Interviewer: A protein surface that mixes greasy side chains with charged ones poses a problem: how does a binder cover the first kind without burying the second unpaired? Our target is the RepB plasmid partition domain-containing protein from Azospirillum, possibly just one domain of it: MMKEAVPFVTTPRAAKRLVNVYALIRMQVEEADLISLMSPQSSSAKALVMLLAIDIGLPRAAQVLRQEMRRSPHPVRELVDDVIAKCGNHQNEVRQQMQTLGELLANIQPVPDLEQFRRWLPYVDRFSFHKPEALKTILEATVPV

The starting design is a 63-residue minibinder: SISGLSRKEIIKIDYKFLIKIIKLAFKASIKYAKTDEDKKDLEEFKDLAKKYGLENELKELEQ

Computed backbone of the complex, before any changes:
Amino acid sequence: MMKEAVPFVTTPRAAKRLVNVYALIRMQVEEADLISLMSPQSSSAKALVMLLAIDIGLPRAAQVLRQEMRRSPHPVRELVDDVIAKCGNHQNEVRQQMQTLGELLANIQPVPDLEQFRRWLPYVDRFSFHKPEALKTILEATVPV
Amino acid sequence: SISGLSRKEIIKIDYKFLIKIIKLAFKASIKYAKTDEDKKDLEEFKDLAKKYGLENELKELEQ
């Protein structure tokens, strides 16, 4: 399961971010969603970890992918292929990151269902959109005293 | 919500999954750490893992 995150997380700083953001999201997850995360039969934790790893390792692709996940009923692999086909020359960074994402997803079987990813989009968006200062403020509000 | 208690409480409720993430992320960190900044970040990651009681498990991964 967690082997799916390794290709996207290639530096110690990225690894620290993955662990820290995952822990923050778990602190904010409603009890019902937390139970789903702990289920050995669920792809829910895999989907969350994959979204976080992609956001950290391939941030331009991650932004586009999450937009497409909201708009389209298609499986994630089709979304990736569609974005690659539509990228023009001025979108080279997005296209290259999407190509990398597609290659990495080919090594992940099975990829979680789109609905498993959609569940986590509000959580991932909250922390991926935050400036470092906003995340710091959230952490300071929860510091043990 | 109580400062520190809610974070520690959540970690204790189901740390097995978090441990798996920490182990895999650490393994990737060792594989790809090259610069002095990377090595500093790796030491900070070891400190984070130590906070979760995983120092011995990380030693095994360094083999």

Designer: None of these binders has been made or tested, so structures and binding outcomes alike are predictions. Each variant is built from the best design so far, the incumbent, and compared with it. The starting design cannot be placed reliably on the target.

Interviewer: Take binder Arg7 to Lys, in the first helix, where no contacts can be assigned. Does it enhance predicted binding?

Designer: No, it is about the same, so Arg stays. The swap keeps the positive charge, and the placement remains too uncertain to interpret.

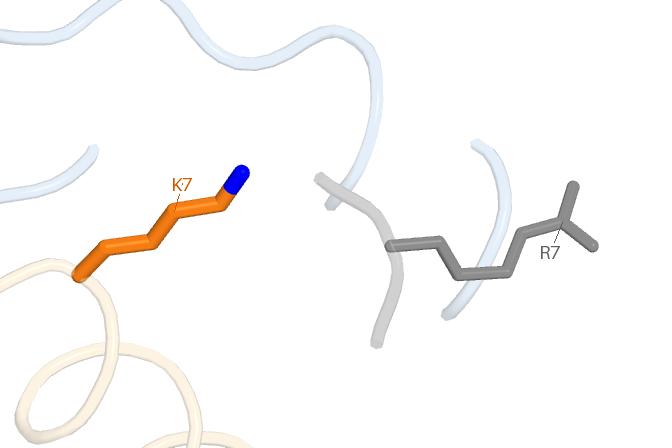
Arg7 to Lys, with the old binder laid onto the new pose, the old side chain gray and the new orange; target residues, otherwise blue, are too distant to draw. Here and below, any dashes link polar atoms that lie close in one sampled model; the text counts only contacts that most of the models share.

Interviewer: Binder Phe45, in the second helix, also has no dependable contacts. Tell me plainly whether Phe45 to His helps or harms.

Designer: It harms predicted binding, and Phe stays. Histidine is more polar, so a useful hydrophobic surface may be lost, but neither design settles convincingly on the target.

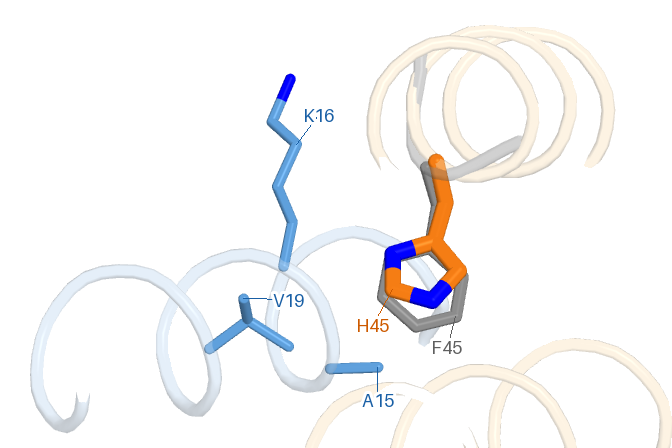
Phe45 to His, with target Ala15, Lys16 and Val19.

Interviewer: Quick check on Ser6 to Val, in a binder loop with no known partner: gain, loss, or wash?

Designer: A predicted wash, so Ser stays. There is still no trustworthy pose to explain it.

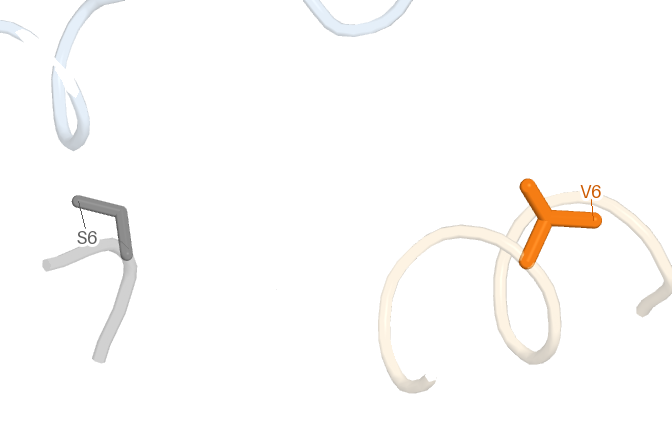
Ser6 to Val, with the old binder laid onto the new pose and no target residue near enough to draw.

Interviewer: Does Tyr15 to Asp, in the binder's first helix and again without assignable contacts, enhance binding?

Designer: Yes, the prediction improves greatly, and this becomes the incumbent. The binder now has a defined pose, with Asp15 forming a salt bridge to target Arg26. Replacing a bulky neutral ring with a complementary charge probably helps fix the helix in place.

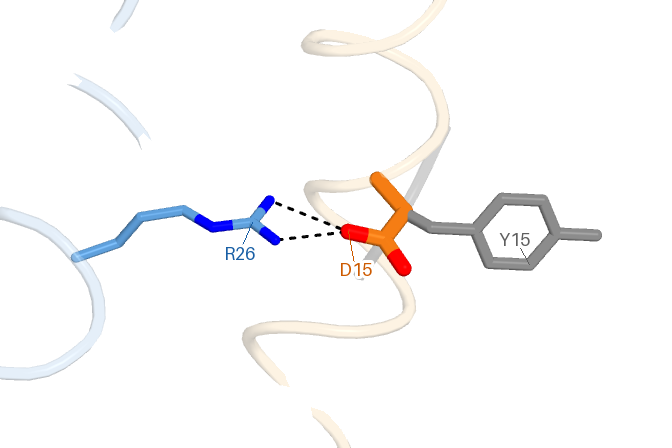
Tyr15 to Asp, with target Arg26.

Interviewer: In the second helix, binder Asp41 rests against target Pro12 and Arg13 and forms salt bridges with Arg13 and Lys16. Does Asp41 to Phe help or harm?

Designer: It harms modelled binding, so Asp stays. The ring still touches Pro12 and Arg13, but both salt bridges disappear. This basic patch seems to need the opposite charge more than extra bulk.

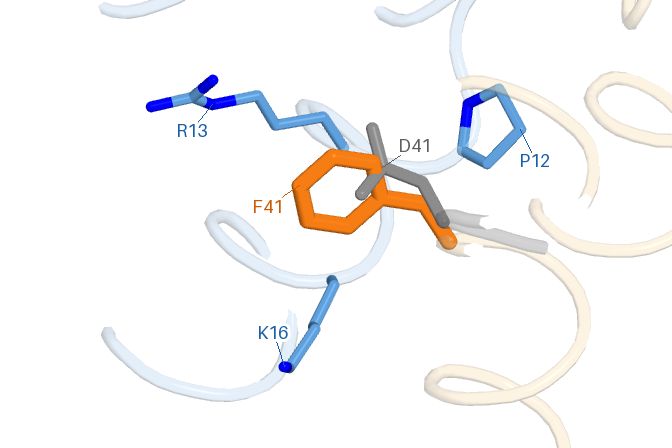
Asp41 to Phe, with target Pro12, Arg13 and Lys16.

Interviewer: Binder Leu18, in the first helix, lies against target Tyr22. Leu18 to Tyr: gain, loss, or wash?

Designer: A predicted loss. Tyrosine touches target Val19, Tyr22, Ala23 and Arg26, and hydrogen bonds to the Val19 backbone. Contacts appear elsewhere too, but binder Arg7 loses its hydrogen bond to the Arg26 backbone. The larger ring may shift the helix at a cost the added contacts cannot repay.

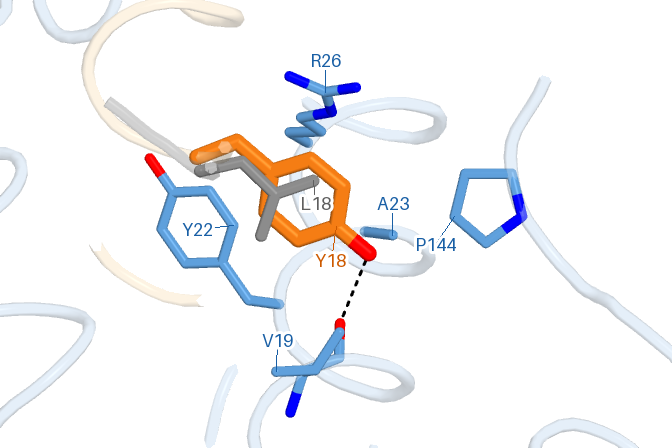
Leu18 to Tyr, with target Val19, Tyr22, Ala23, Arg26 and Pro144.

Interviewer: So the binder keeps that leucine against target Tyr22. Does Leu18 to Ile enhance binding?

Designer: No, predicted binding falls sharply, and Leu stays. Isoleucine touches target Tyr22 and Ala23, while binder Asp41 loses its salt bridge to target Lys16. Since both a ring and an isomer do worse, leucine's particular shape probably matters for seating the binder.

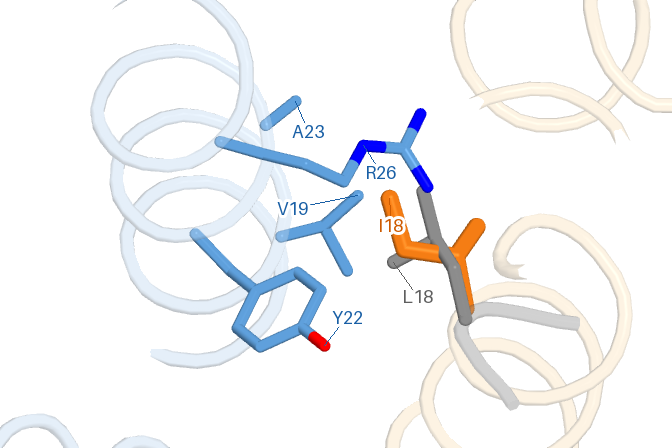
Leu18 to Ile, with target Val19, Tyr22, Ala23 and Arg26.

Interviewer: Ile11, in the binder's first helix, leans on target Arg26. Plainly, does Ile11 to Val help or harm?

Designer: It harms the prediction, so Ile stays. Valine keeps that contact, and its backbone gains a hydrogen bond to Arg26. The contacts don't explain the decline.

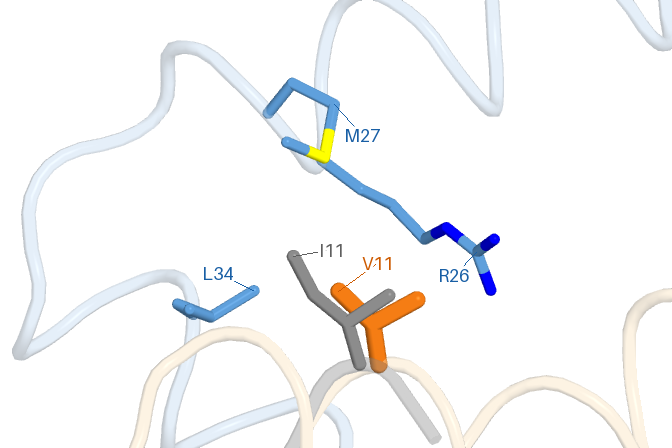
Ile11 to Val, with target Arg26, Met27 and Leu34.

Interviewer: Further along that helix, binder Ile22 touches target Val19. Is Ile22 to Val a gain, loss, or wash?

Designer: A computed loss, and Ile stays. Valine still reaches Val19, while binder Phe17 and Ile21 pick up target Met1 and Tyr22, respectively. One carbon fewer may make a looser fit, though the contacts don't show it.

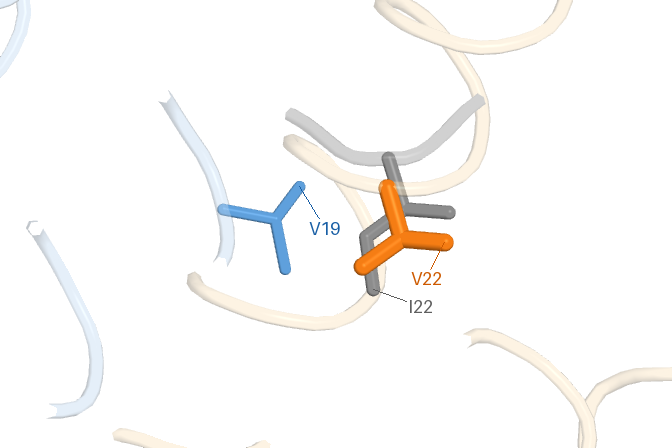
Ile22 to Val, with target Val19.

Interviewer: Binder Leu48, in the second helix, sits against target Lys16, Val19 and Asn20. Does Leu48 to Glu enhance binding?

Designer: No, expected binding is essentially unaltered, so the incumbent stands. Glutamate trades that packing for a hydrogen bond to Asn20. Binder Lys20 gains contact with target Met2, while binder Arg7 loses its bond to the target's Arg26 backbone. These changes may roughly cancel.

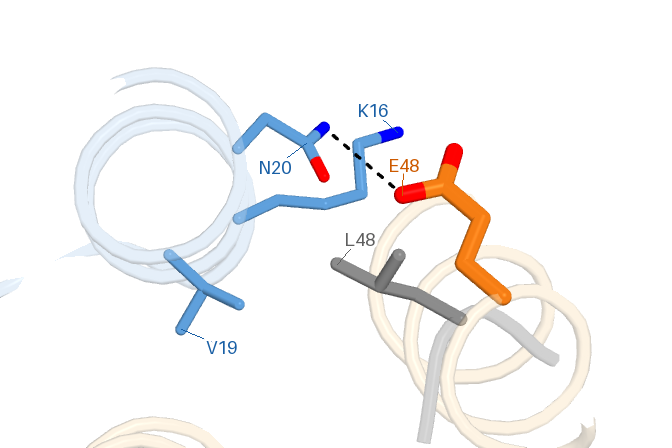
Leu48 to Glu, with target Lys16, Val19 and Asn20.

Interviewer: In the first helix, binder Asp14 touches target Tyr22 and Leu37, hydrogen bonds to that tyrosine, and forms a salt bridge with target Arg26. Does Asp14 to Ser help or harm?

Designer: It harms predicted binding badly, so Asp stays. Serine manages only a hydrogen bond to Arg26. The binder gains contacts elsewhere with target Glu31 and Met27, though its Leu5 leaves target Met38. A small neutral side chain apparently cannot hold Tyr22 and Arg26 together.

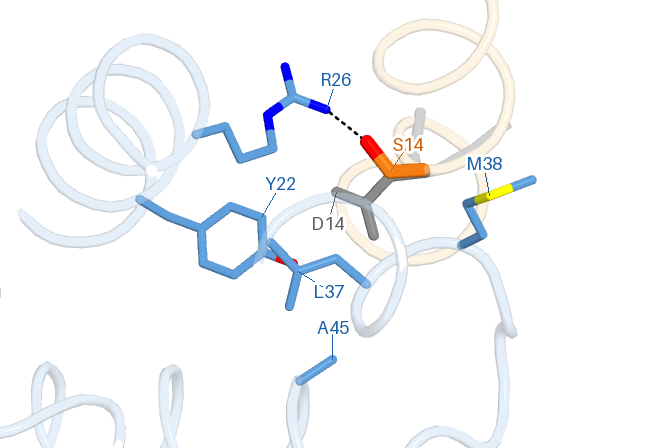
Asp14 to Ser, with target Tyr22, Arg26, Leu37, Met38 and Ala45.

Interviewer: Back to binder Leu48, against target Lys16, Val19 and Asn20. Leu48 to Phe: gain, loss, or wash?

Designer: A large predicted loss, and Leu stays. The ring touches the same residues, but binder Asp41 loses its bridge to Lys16, and binder Phe45 comes off Val19. Given that flexible glutamate is tolerated, the likely trouble is rigid bulk displacing neighbours.

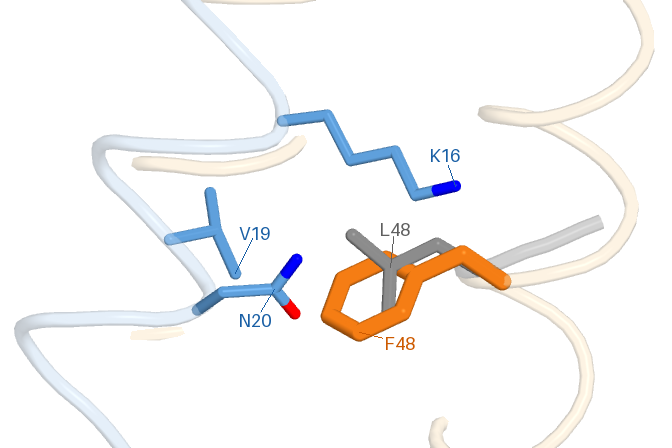
Leu48 to Phe, with target Lys16, Val19 and Asn20.

Interviewer: Binder Asp14 still engages target Tyr22, Arg26 and Leu37. Does Asp14 to Glu enhance binding?

Designer: No, it greatly reduces modelled binding, so Asp remains. Glutamate finds no stable partner. Binder Ile13 and Asp15 add contacts with target Arg26, but binder Arg7 loses contacts with target Arg26 and Leu34, and binder Leu5 with target Met38. Together with serine, this suggests the position needs both the charge and aspartate's short reach.

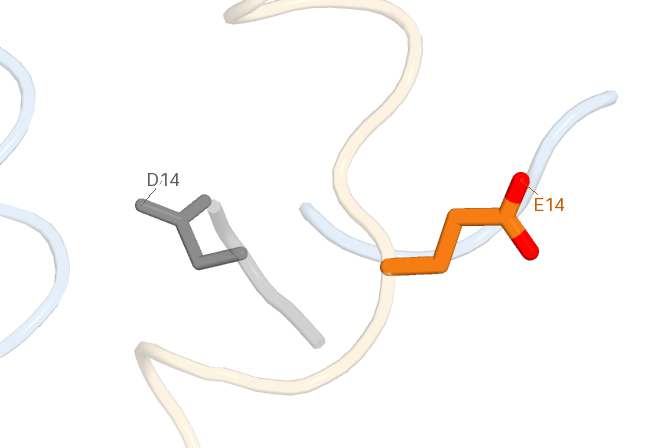
Asp14 to Glu, with the old binder laid onto the new pose and no target residue near enough to draw.

Interviewer: Ala25, in the binder's first helix, touches target Ala15. Tell me whether Ala25 to Leu helps or harms.

Designer: It helps predicted binding, and Leu25 joins Asp15 in the new incumbent. Leucine keeps the contact with target Ala15 and also reaches Val9, in a target loop. It probably covers hydrophobic surface that alanine is too short to reach.

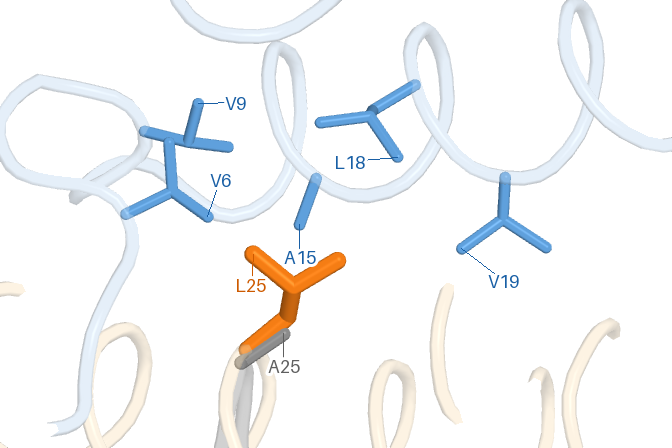
Ala25 to Leu, with target Val6, Val9, Ala15, Leu18 and Val19.

Interviewer: On the same helix, binder Phe17 nestles among target Tyr22, Ser42, Ala45, Lys46 and Val49. Phe17 to Asn: gain, loss, or wash?

Designer: A heavy computed loss, so Phe stays. Asparagine touches target Met2 and Ala45 and hydrogen bonds to the target backbone at Leu37 and Ser39. Binder Leu24 and Leu25 gain contacts, but its Arg7 and Ile10 lose some. The new polar bonds seem a poor substitute for a ring filling that pocket.

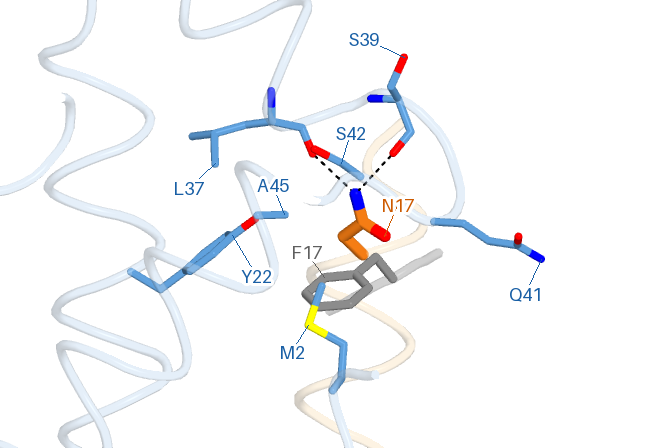
Phe17 to Asn, with target Met2, Tyr22, Leu37, Ser39, Gln41, Ser42 and Ala45.

Interviewer: In the incumbent, binder Arg7 hydrogen bonds to the target backbone at Arg26, Met27 and Val29, and lies against target Leu34. Does Arg7 to Gln enhance binding?

Designer: No, predicted binding drops steeply, and Arg stays. Glutamine holds no lasting contact. Although binder Leu24 and Leu25 gain packing, its Asp14 loses target Tyr22 and its Ile10 loses target Met38. A long, positive side chain probably anchors this end against backbone carbonyls. Lysine shares those traits, but its neutral result comes from a design without a reliable pose, so it may not substitute here.

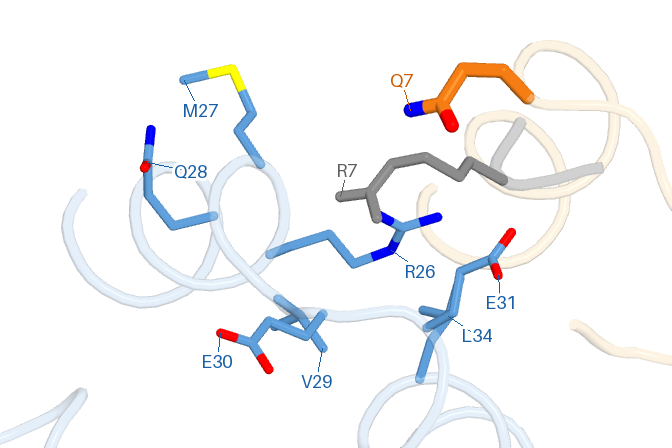
Arg7 to Gln, with target Arg26, Met27, Gln28, Val29, Glu30, Glu31 and Leu34.

Interviewer: Which design comes out best overall?

Designer: The one carrying Tyr15 to Asp and Ala25 to Leu. It is predicted to bind far better than the start, with a confidently modelled interface: SISGLSRKEIIKIDDKFLIKIIKLLFKASIKYAKTDEDKKDLEEFKDLAKKYGLENELKELEQ

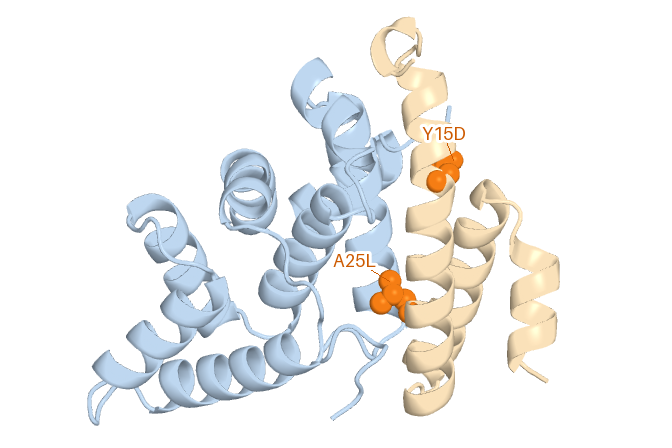
The final complex, with the target pale blue, the binder pale orange, and the changed side chains, Asp15 and Leu25, as orange spheres.

Interviewer: What does this target want from a binder?

Designer: The predictions favor a hydrophobic middle with charged anchors on either side. At one end, binder Asp14 and Asp15 pair with target Arg26, while binder Arg7 grips the nearby target backbone. At the other, binder Asp41 meets target Arg13 and Lys16, supported by the binder's Glu37 and Glu44, which no variant probes.

Between them, the predictions favor an aromatic ring at binder position 17 and leucine at 18, both against target Tyr22. Binder Ile22 and Phe45 cover target Val19, and binder Leu25 extends to target Val9.

They argue against removing the charges at binder positions 7, 14 and 41, lengthening Asp14, making Phe17 or Phe45 polar, trimming Ile11 or Ile22, reshaping Leu18, or putting a ring at 48. Added contacts are a poor guide when an edit also loosens one of the anchors.